Minibinder variants against a bacterial membrane-bound metal-dependent hydrolase

Target hydrolase: MASAFSHAFVALTLDKITAHRAMRWPVLLTGAVCSIVPDLDVIGFAFGIQYGGLWGHRGMTHSLFFAGLLSAVLVALSYRQESRATKAGIGLYLFFCTASHGVLDAMTDGGLGIAFFSPFDLTRYFFPFRPVAVSPIGIGQFFSLDALRILTSEITWIWIPSIGLLLISHILRRLRTTNSRTDCRIPGQ

Starting minibinder, 89 residues: SYEHEIEKYAKEAEDYLKREGFSSSVRRRVARRIREALRLFKKTGSQYLADRMFYSVIDKYVSNPKAREKLIEFFYDVLWGYNLRQALQ

A model of the two together, with the target as the first chain:
Amino acid sequence: MASAFSHAFVALTLDKITAHRAMRWPVLLTGAVCSIVPDLDVIGFAFGIQYGGLWGHRGMTHSLFFAGLLSAVLVALSYRQESRATKAGIGLYLFFCTASHGVLDAMTDGGLGIAFFSPFDLTRYFFPFRPVAVSPIGIGQFFSLDALRILTSEITWIWIPSIGLLLISHILRRLRTTNSRTDCRIPGQ
Amino acid sequence: SYEHEIEKYAKEAEDYLKREGFSSSVRRRVARRIREALRLFKKTGSQYLADRMFYSVIDKYVSNPKAREKLIEFFYDVLWGYNLRQALQ
């Protein structure tokens, strides 16, 4: 799996590059949590849940169906009073935050693939392009002899591309604001 | 215990490889290396070292994608189960 830090950073990146308006701080926090939630399935190993099973690691909780269900439940519980448009916007954001977890994990170089279509099809998938070093479970293992390889891999393939997208989004927004102001100043030309 | 789980998994892996038509020498070699990798994880606490030892044998002797996937599943069922039970203590 990719580290929780990288998943949370991607959730923040998704807000800045996709929202037609910025999400409020509590929604951003919920999105970051949603991006990490699928990895809670690792506790199943302590209870004898098989890795390749329905609820095994990278199984149901990494699926698109789970992302949709989690998003819908959170909107119904926490954002019930919002307009339909606001609920749809929050729902899509939380869906993409949750789903991004499986997408990033499908680019890792170890373990089993991601059951994107669970529970309807239990097949597990990797992308053909797998540059991200798989991280161990646990903070103690993360700071092991392998830490430099893992950090370098995540910086190169997750953090730098995300920062690049943030910069492009920032520049495009500035260009749109400048063009709109210029158009308003020259009426009838 | 962890040693009991290692022996159970190694036997299940050997039985699975027998059903898939692997030779007895390959089955024994894979099972032996799996035991060594899981014991190395207990001794050192390093998943990286255990992974290197495990994949070195799987990459060499088990090219069938489904057999490879099943062995990965068994290996991490034991390794991650042990790791998390230790963390919860």

The site on the hydrolase is mostly loops, bordered by helical residues such as V42, F45 and D146. The starting binder meets it mainly with helix 4. Binder E69, I72, E73, Y76 and D77 lie along the target loops around Y51 and G111, while binder W80, N83 and L84 cover the region of target V42, F45 and I137. From helix 3, binder Q47 and Y48 reach target P136 and D146. All structures here are computed models, and all outcomes are predictions rather than measurements.

D51Q is predicted to stabilize the complex greatly and becomes the best design so far. On binder helix 3, the aspartate has no steady partner, whereas the glutamine hydrogen-bonds to target D109. Binder Q47 also gains a hydrogen bond to the backbone of target V134, though binder D77 loses its bond to target Y51. A neutral amide probably suits the neighborhood of acidic D109 better than another negative charge does.

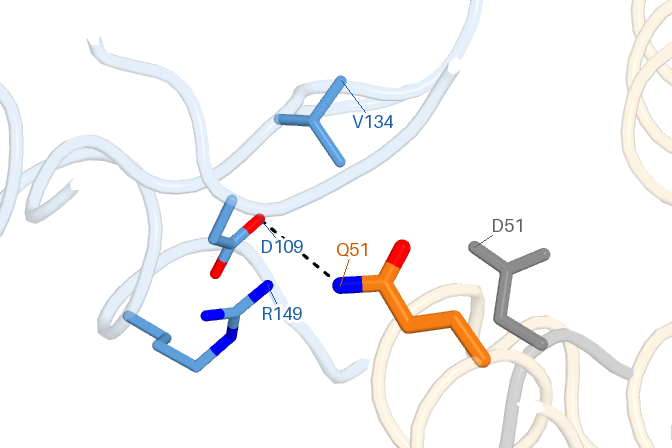
D51Q, with the old side chain in gray, the new one in orange, and target D109, V134 and R149 in blue. The close-ups each come from a single predicted structure, whose polar contacts are dashed; the description keeps to bonds found in a majority of the models.

Y55N/E73D scores far below the D51Q design. Before the change, binder Y55 hydrogen-bonds to the backbone of target G111, and binder E73 bonds to that of target G52 while lying against target Y51 and L112. The variant cannot be placed reliably on the target. Both new side chains are shorter and may fail to reach these loops, but their effects cannot be separated.

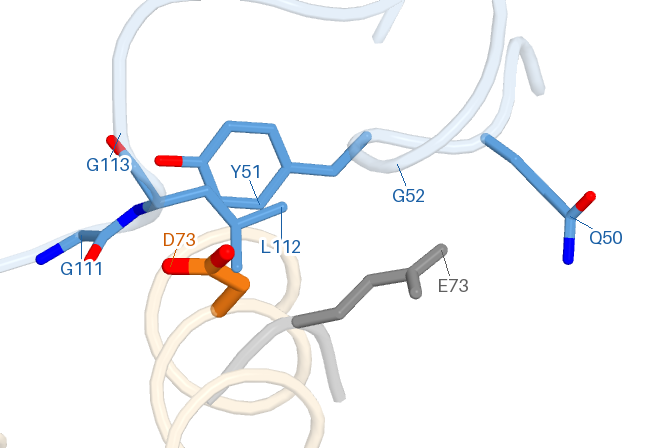
E73D near target Y51, G52 and L112, with the variant laid onto the earlier design's pose.

W80Y is predicted to destabilize the complex. The tryptophan on binder helix 4 sits among target F45, Y51, H57, V134 and I137. Tyrosine loses H57 and V134, and the hydrogen bonds from binder Q47 to target V134 and from binder Q51 to target D109 also go. The smaller ring seems unable to span this largely nonpolar patch.

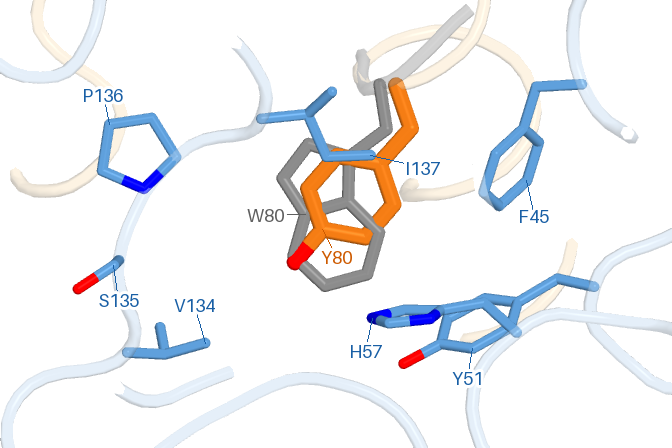
W80Y among target F45, Y51, H57, V134 and I137.

W80N falls far below the best design so far. The model finds no dependable bound arrangement, so there are no new contacts to read. A small polar amide replaces the binder's broad indole ring, which presumably removes most of the surface buried against target F45, I137 and their neighbors.

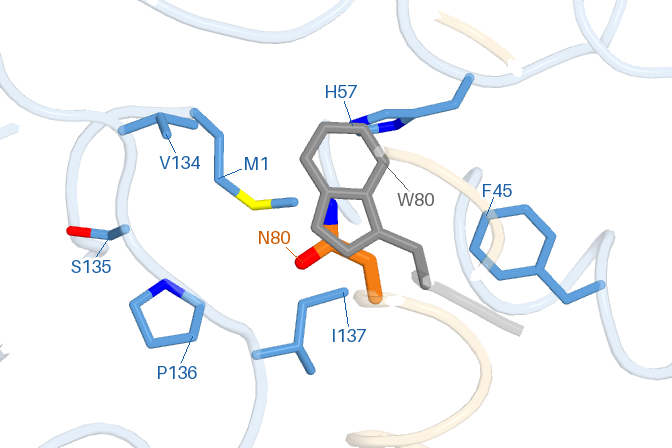
W80N with target F45, H57, V134 and I137.

With W80M, the predicted complex is less stable than with tryptophan. Methionine keeps target F45 and I137 but gives up Y51, H57 and V134, and binder E73 and Y76 lose some of their loop contacts too. Taken together, the replacements at binder position 80 suggest that hydrophobic character helps, but that the size and flat shape of the indole matter as well.

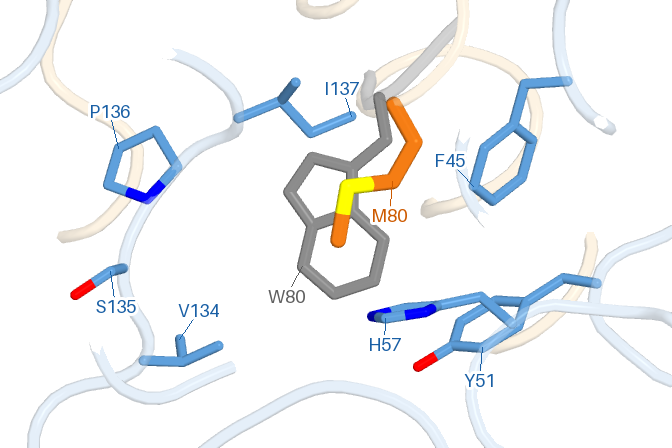
W80M with target F45, Y51, H57, V134 and I137.

I72H is predicted to destabilize the complex severely. The isoleucine on binder helix 4 rests against target G111 and L112, and with histidine the binder has no convincing placement. A glycine and a leucine offer a surface suited to close aliphatic packing, where a polar ring is probably a poor match in both shape and chemistry.

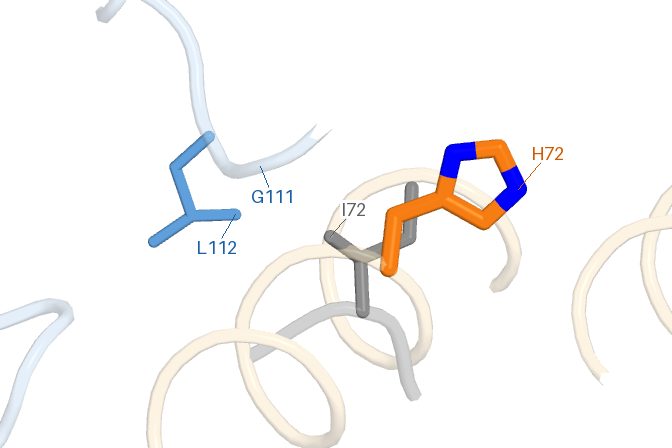
I72H beside target G111 and L112, with the variant superposed on the earlier design's pose.

F41Y/D77Q scores above the D51Q design, and both replacements are carried forward. Binder D77 only grazes the target, whereas Q77 lies against target F45 and hydrogen-bonds to the backbone of target I49 and Y51. On binder helix 2, F41 has no steady contact and Y41 just brushes target Q141. The contacts point toward the glutamine, but the pair does not isolate it. The gain comes despite the loss of binder L84's contact with target I137 and binder Q51's bond to target D109, so that bond appears dispensable.

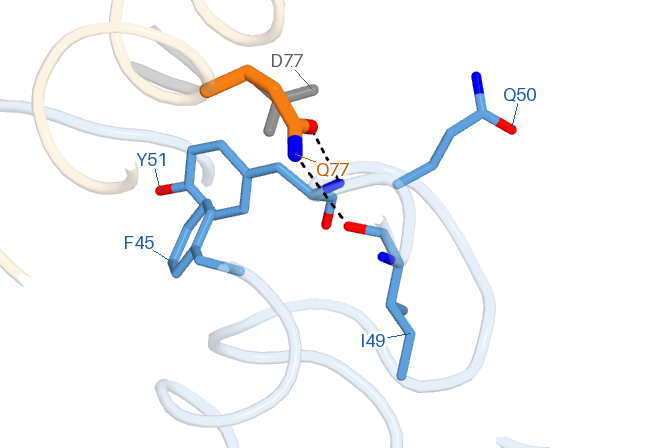
D77Q with target F45, I49, Q50 and Y51.

Y76V/Q77I scores far below the new best design so far. Binder Y76 covers target Y51, G110 and G111, while valine reaches only Y51. Binder I77 touches target F45 and Y51, but its side chain cannot make the glutamine's hydrogen bonds to the target backbone. The lost aromatic coverage, the lost polar anchoring or both could account for the drop.

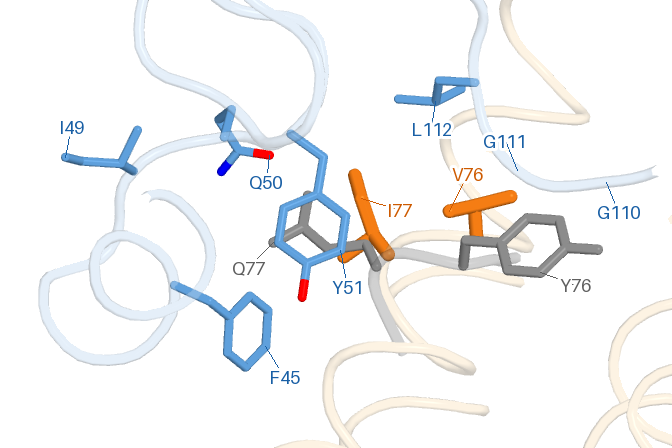
Y76V/Q77I with target F45, I49, Y51, G110 and G111.

L84K brings a large predicted loss of complex stability. The leucine on binder helix 4 nestles against I43, F45 and A46 of a target helix, while lysine only skims target V42, F45 and I137. Binder Q77 also loses its bond to target I49, and the return of the bond between binder Q51 and target D109 does not compensate. This nonpolar patch likely offers a charged amine nothing in exchange for its surrounding water.

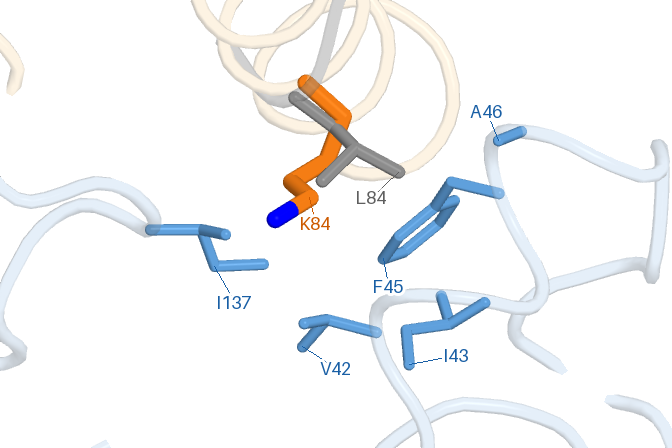
L84K facing target V42, I43, F45, A46 and I137.

Q77N scores below the best design so far. The binder keeps an amide here, on a side chain one methylene shorter. It still hydrogen-bonds to the backbone of target Y51 but loses the bond to target I49 and the contact with target F45. Reach therefore seems to matter, which also fits the limited contacts of the similarly short aspartate.

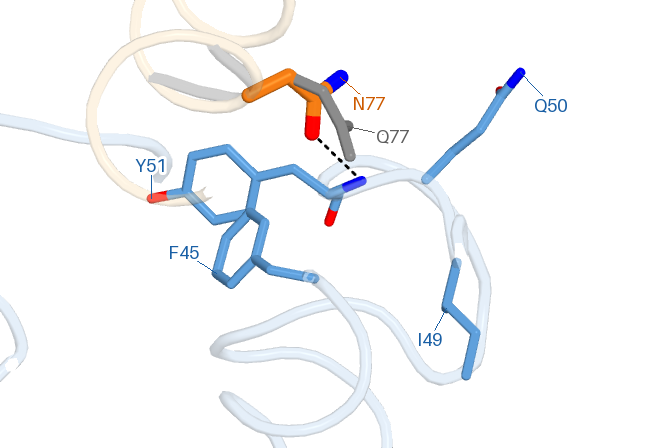
Q77N next to target F45, I49, Q50 and Y51.

Y48I/A87G scores about level with the best design so far and is not kept. On binder helix 3, residue 48 hydrogen-bonds to target D146 through its own backbone, and isoleucine preserves both that bond and the contact with target R149. Binder A87 has only a glancing contact with target G138, which glycine loses. Neither original side chain appears to contribute much, although opposing effects could cancel.

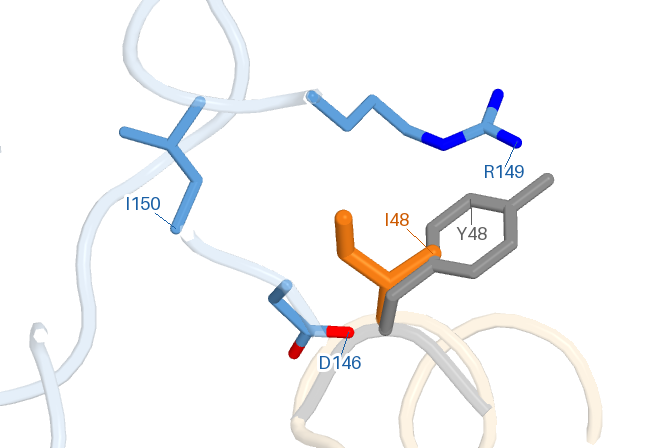
Y48I with target D146, R149 and I150.

E73Y/Q77I is predicted to destabilize the complex sharply. Binder E73 and Q77 together hold the backbone of the target loop at I49, Y51 and G52, and the variant has no reliable docked position. Tyrosine adds bulk and isoleucine has no polar group, so the grip on this loop plausibly fails. Q77I also appears in an earlier low-scoring pair, but neither pair shows its individual cost.

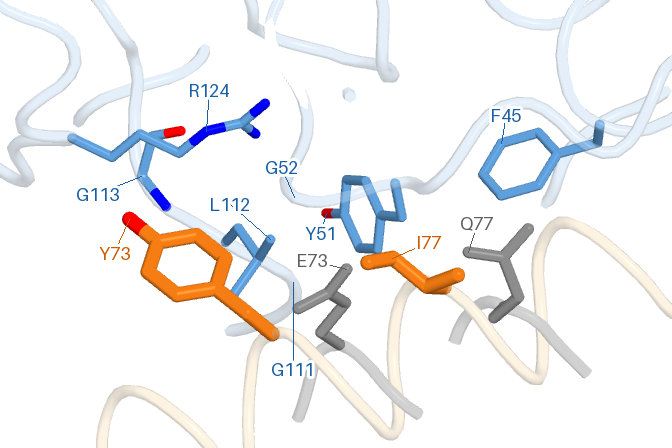
E73Y/Q77I near target F45, Y51, G52 and L112, with the variant laid onto the earlier design's pose.

G81V scores below the best design so far. The glycine on binder helix 4 makes slight contact with target F45, and valine makes a fuller one. However, binder N83 loses target I137 and binder L84 loses target I43. The branched side chain may act as a wedge, gaining a contact of its own while holding its neighbors away.

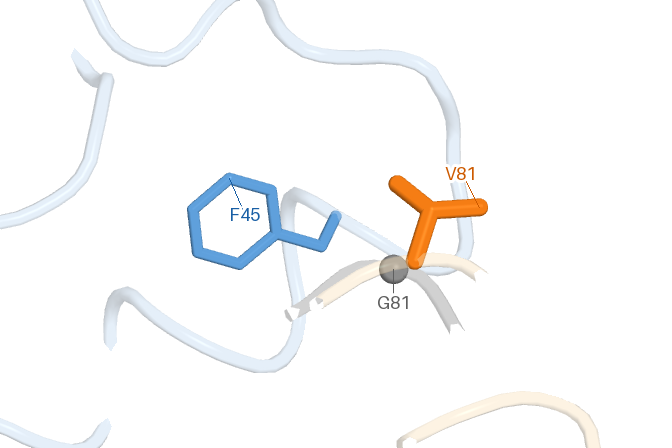
G81V beside target F45.

Q86N leaves predicted stability essentially unchanged and is not carried forward. Near the end of binder helix 4, the glutamine only brushes target Q141, and asparagine has no lasting contact. Binder N83 gains a hydrogen bond to the backbone of target I137, without evident benefit. Position 86 seems peripheral in this design.

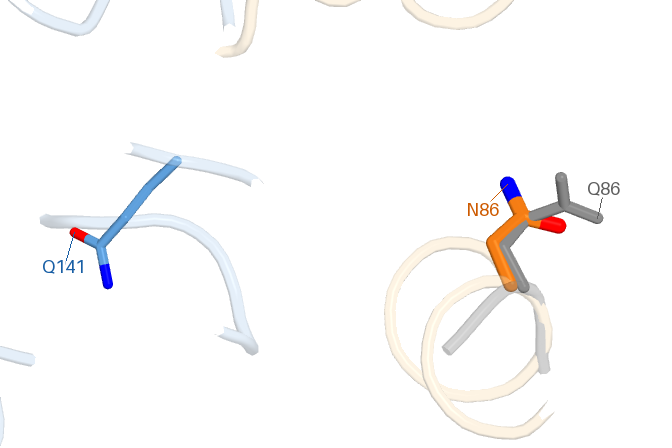
Q86N near target Q141.

Y48D scores about the same as the best design so far, so tyrosine stays. The binder's backbone bond to target D146 persists. The aspartate forms a salt bridge with target R149 but also sits close to the negative charge of D146, and attraction and repulsion may offset each other. As with isoleucine, the result fits a position that works mainly through its backbone.

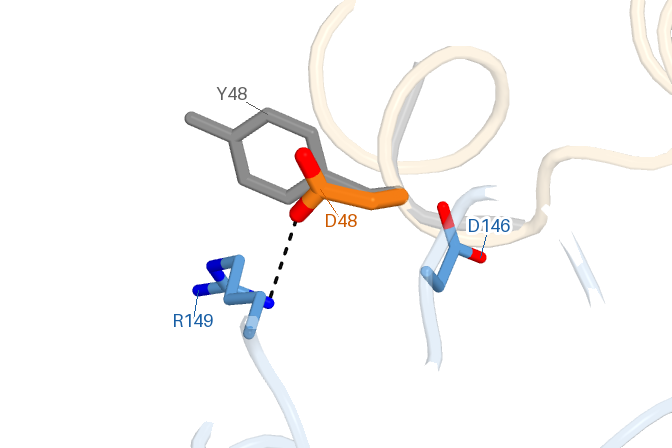
Y48D with target D146 and R149.

N83Q is predicted to stabilize the complex and is kept. On binder helix 4, the asparagine contacts only target I137. Glutamine lies along target P136, I137 and Q141 and hydrogen-bonds to the I137 backbone, while its own backbone bonds to Q141. Binder L84 also regains contact with target I137. The extra methylene probably lets the amide reach the loop backbone while the rest of the side chain settles against it.

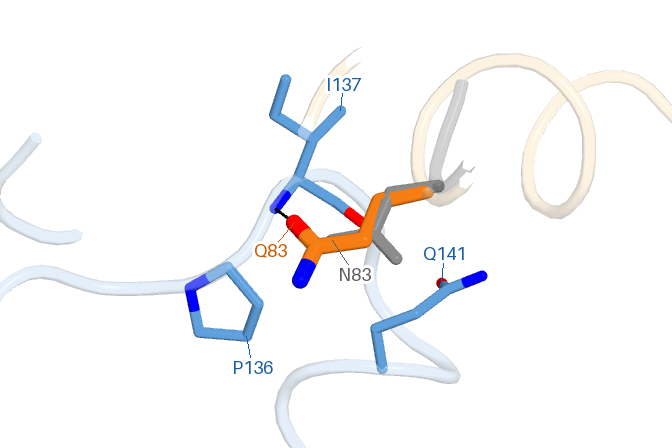
N83Q with target P136, I137 and Q141.

Q83F/L88R scores far below the N83Q design. Phenylalanine gives up the glutamine's hydrogen bonds and touches only target G138. Binder residue 88 trades a faint contact with target I43 for a hydrogen bond to the backbone of target A46, and binder Y41 gains one to target Q141. Meanwhile binder L84 loses target V42 and I43. The new bonds apparently cannot offset the poorer fit at this end of the helix, though either replacement could be responsible.

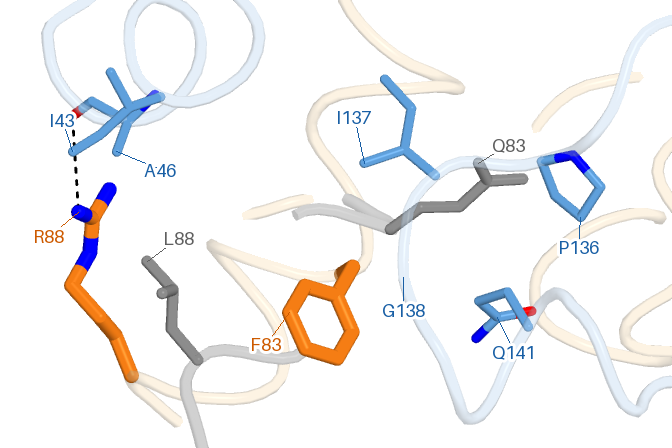
Q83F/L88R with target I43, A46, P136, I137, G138 and Q141.

The best design overall carries F41Y/D51Q/D77Q/N83Q. It scores far above the start, and its interface is modeled with confidence.

Final sequence: SYEHEIEKYAKEAEDYLKREGFSSSVRRRVARRIREALRLYKKTGSQYLAQRMFYSVIDKYVSNPKAREKLIEFFYQVLWGYQLRQALQ

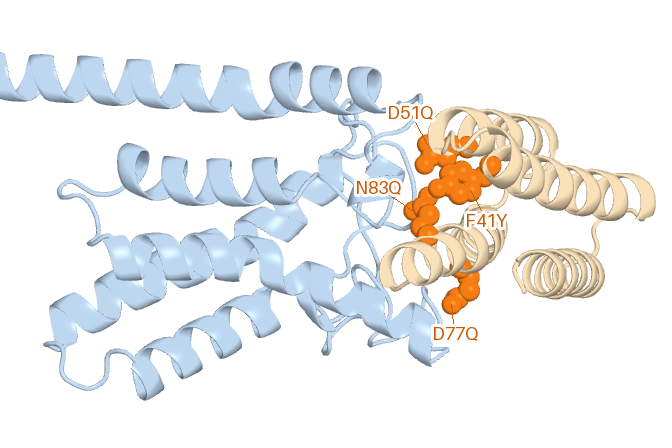
The whole final complex, with the target in pale blue, the binder in pale orange and the side chains of F41Y/D51Q/D77Q/N83Q as orange spheres.

The predictions favor a binder whose helix 4 combines nonpolar packing with hydrogen bonds to the target's loop backbones. For packing, they favor tryptophan at binder position 80 to span the patch between target F45 and I137, leucine at 84 against the target helix from V42 to A46, and isoleucine at 72 against target G111 and L112. For hydrogen bonding, they favor glutamine at binder positions 77 and 83, where it scores above the shorter asparagine. Binder Y55, E73 and Y76 also look worth keeping, although the evidence comes only from paired replacements. On binder helix 3, neutral glutamine is strongly preferred to aspartate at 51.

Binder positions 48, 86 and 87 tolerate the replacements tried. The predictions argue against smaller side chains at 80, polar or charged ones at 72 and 84, shorter amides at 77 and 83, and added bulk at 81, where a new contact comes at the expense of its neighbors.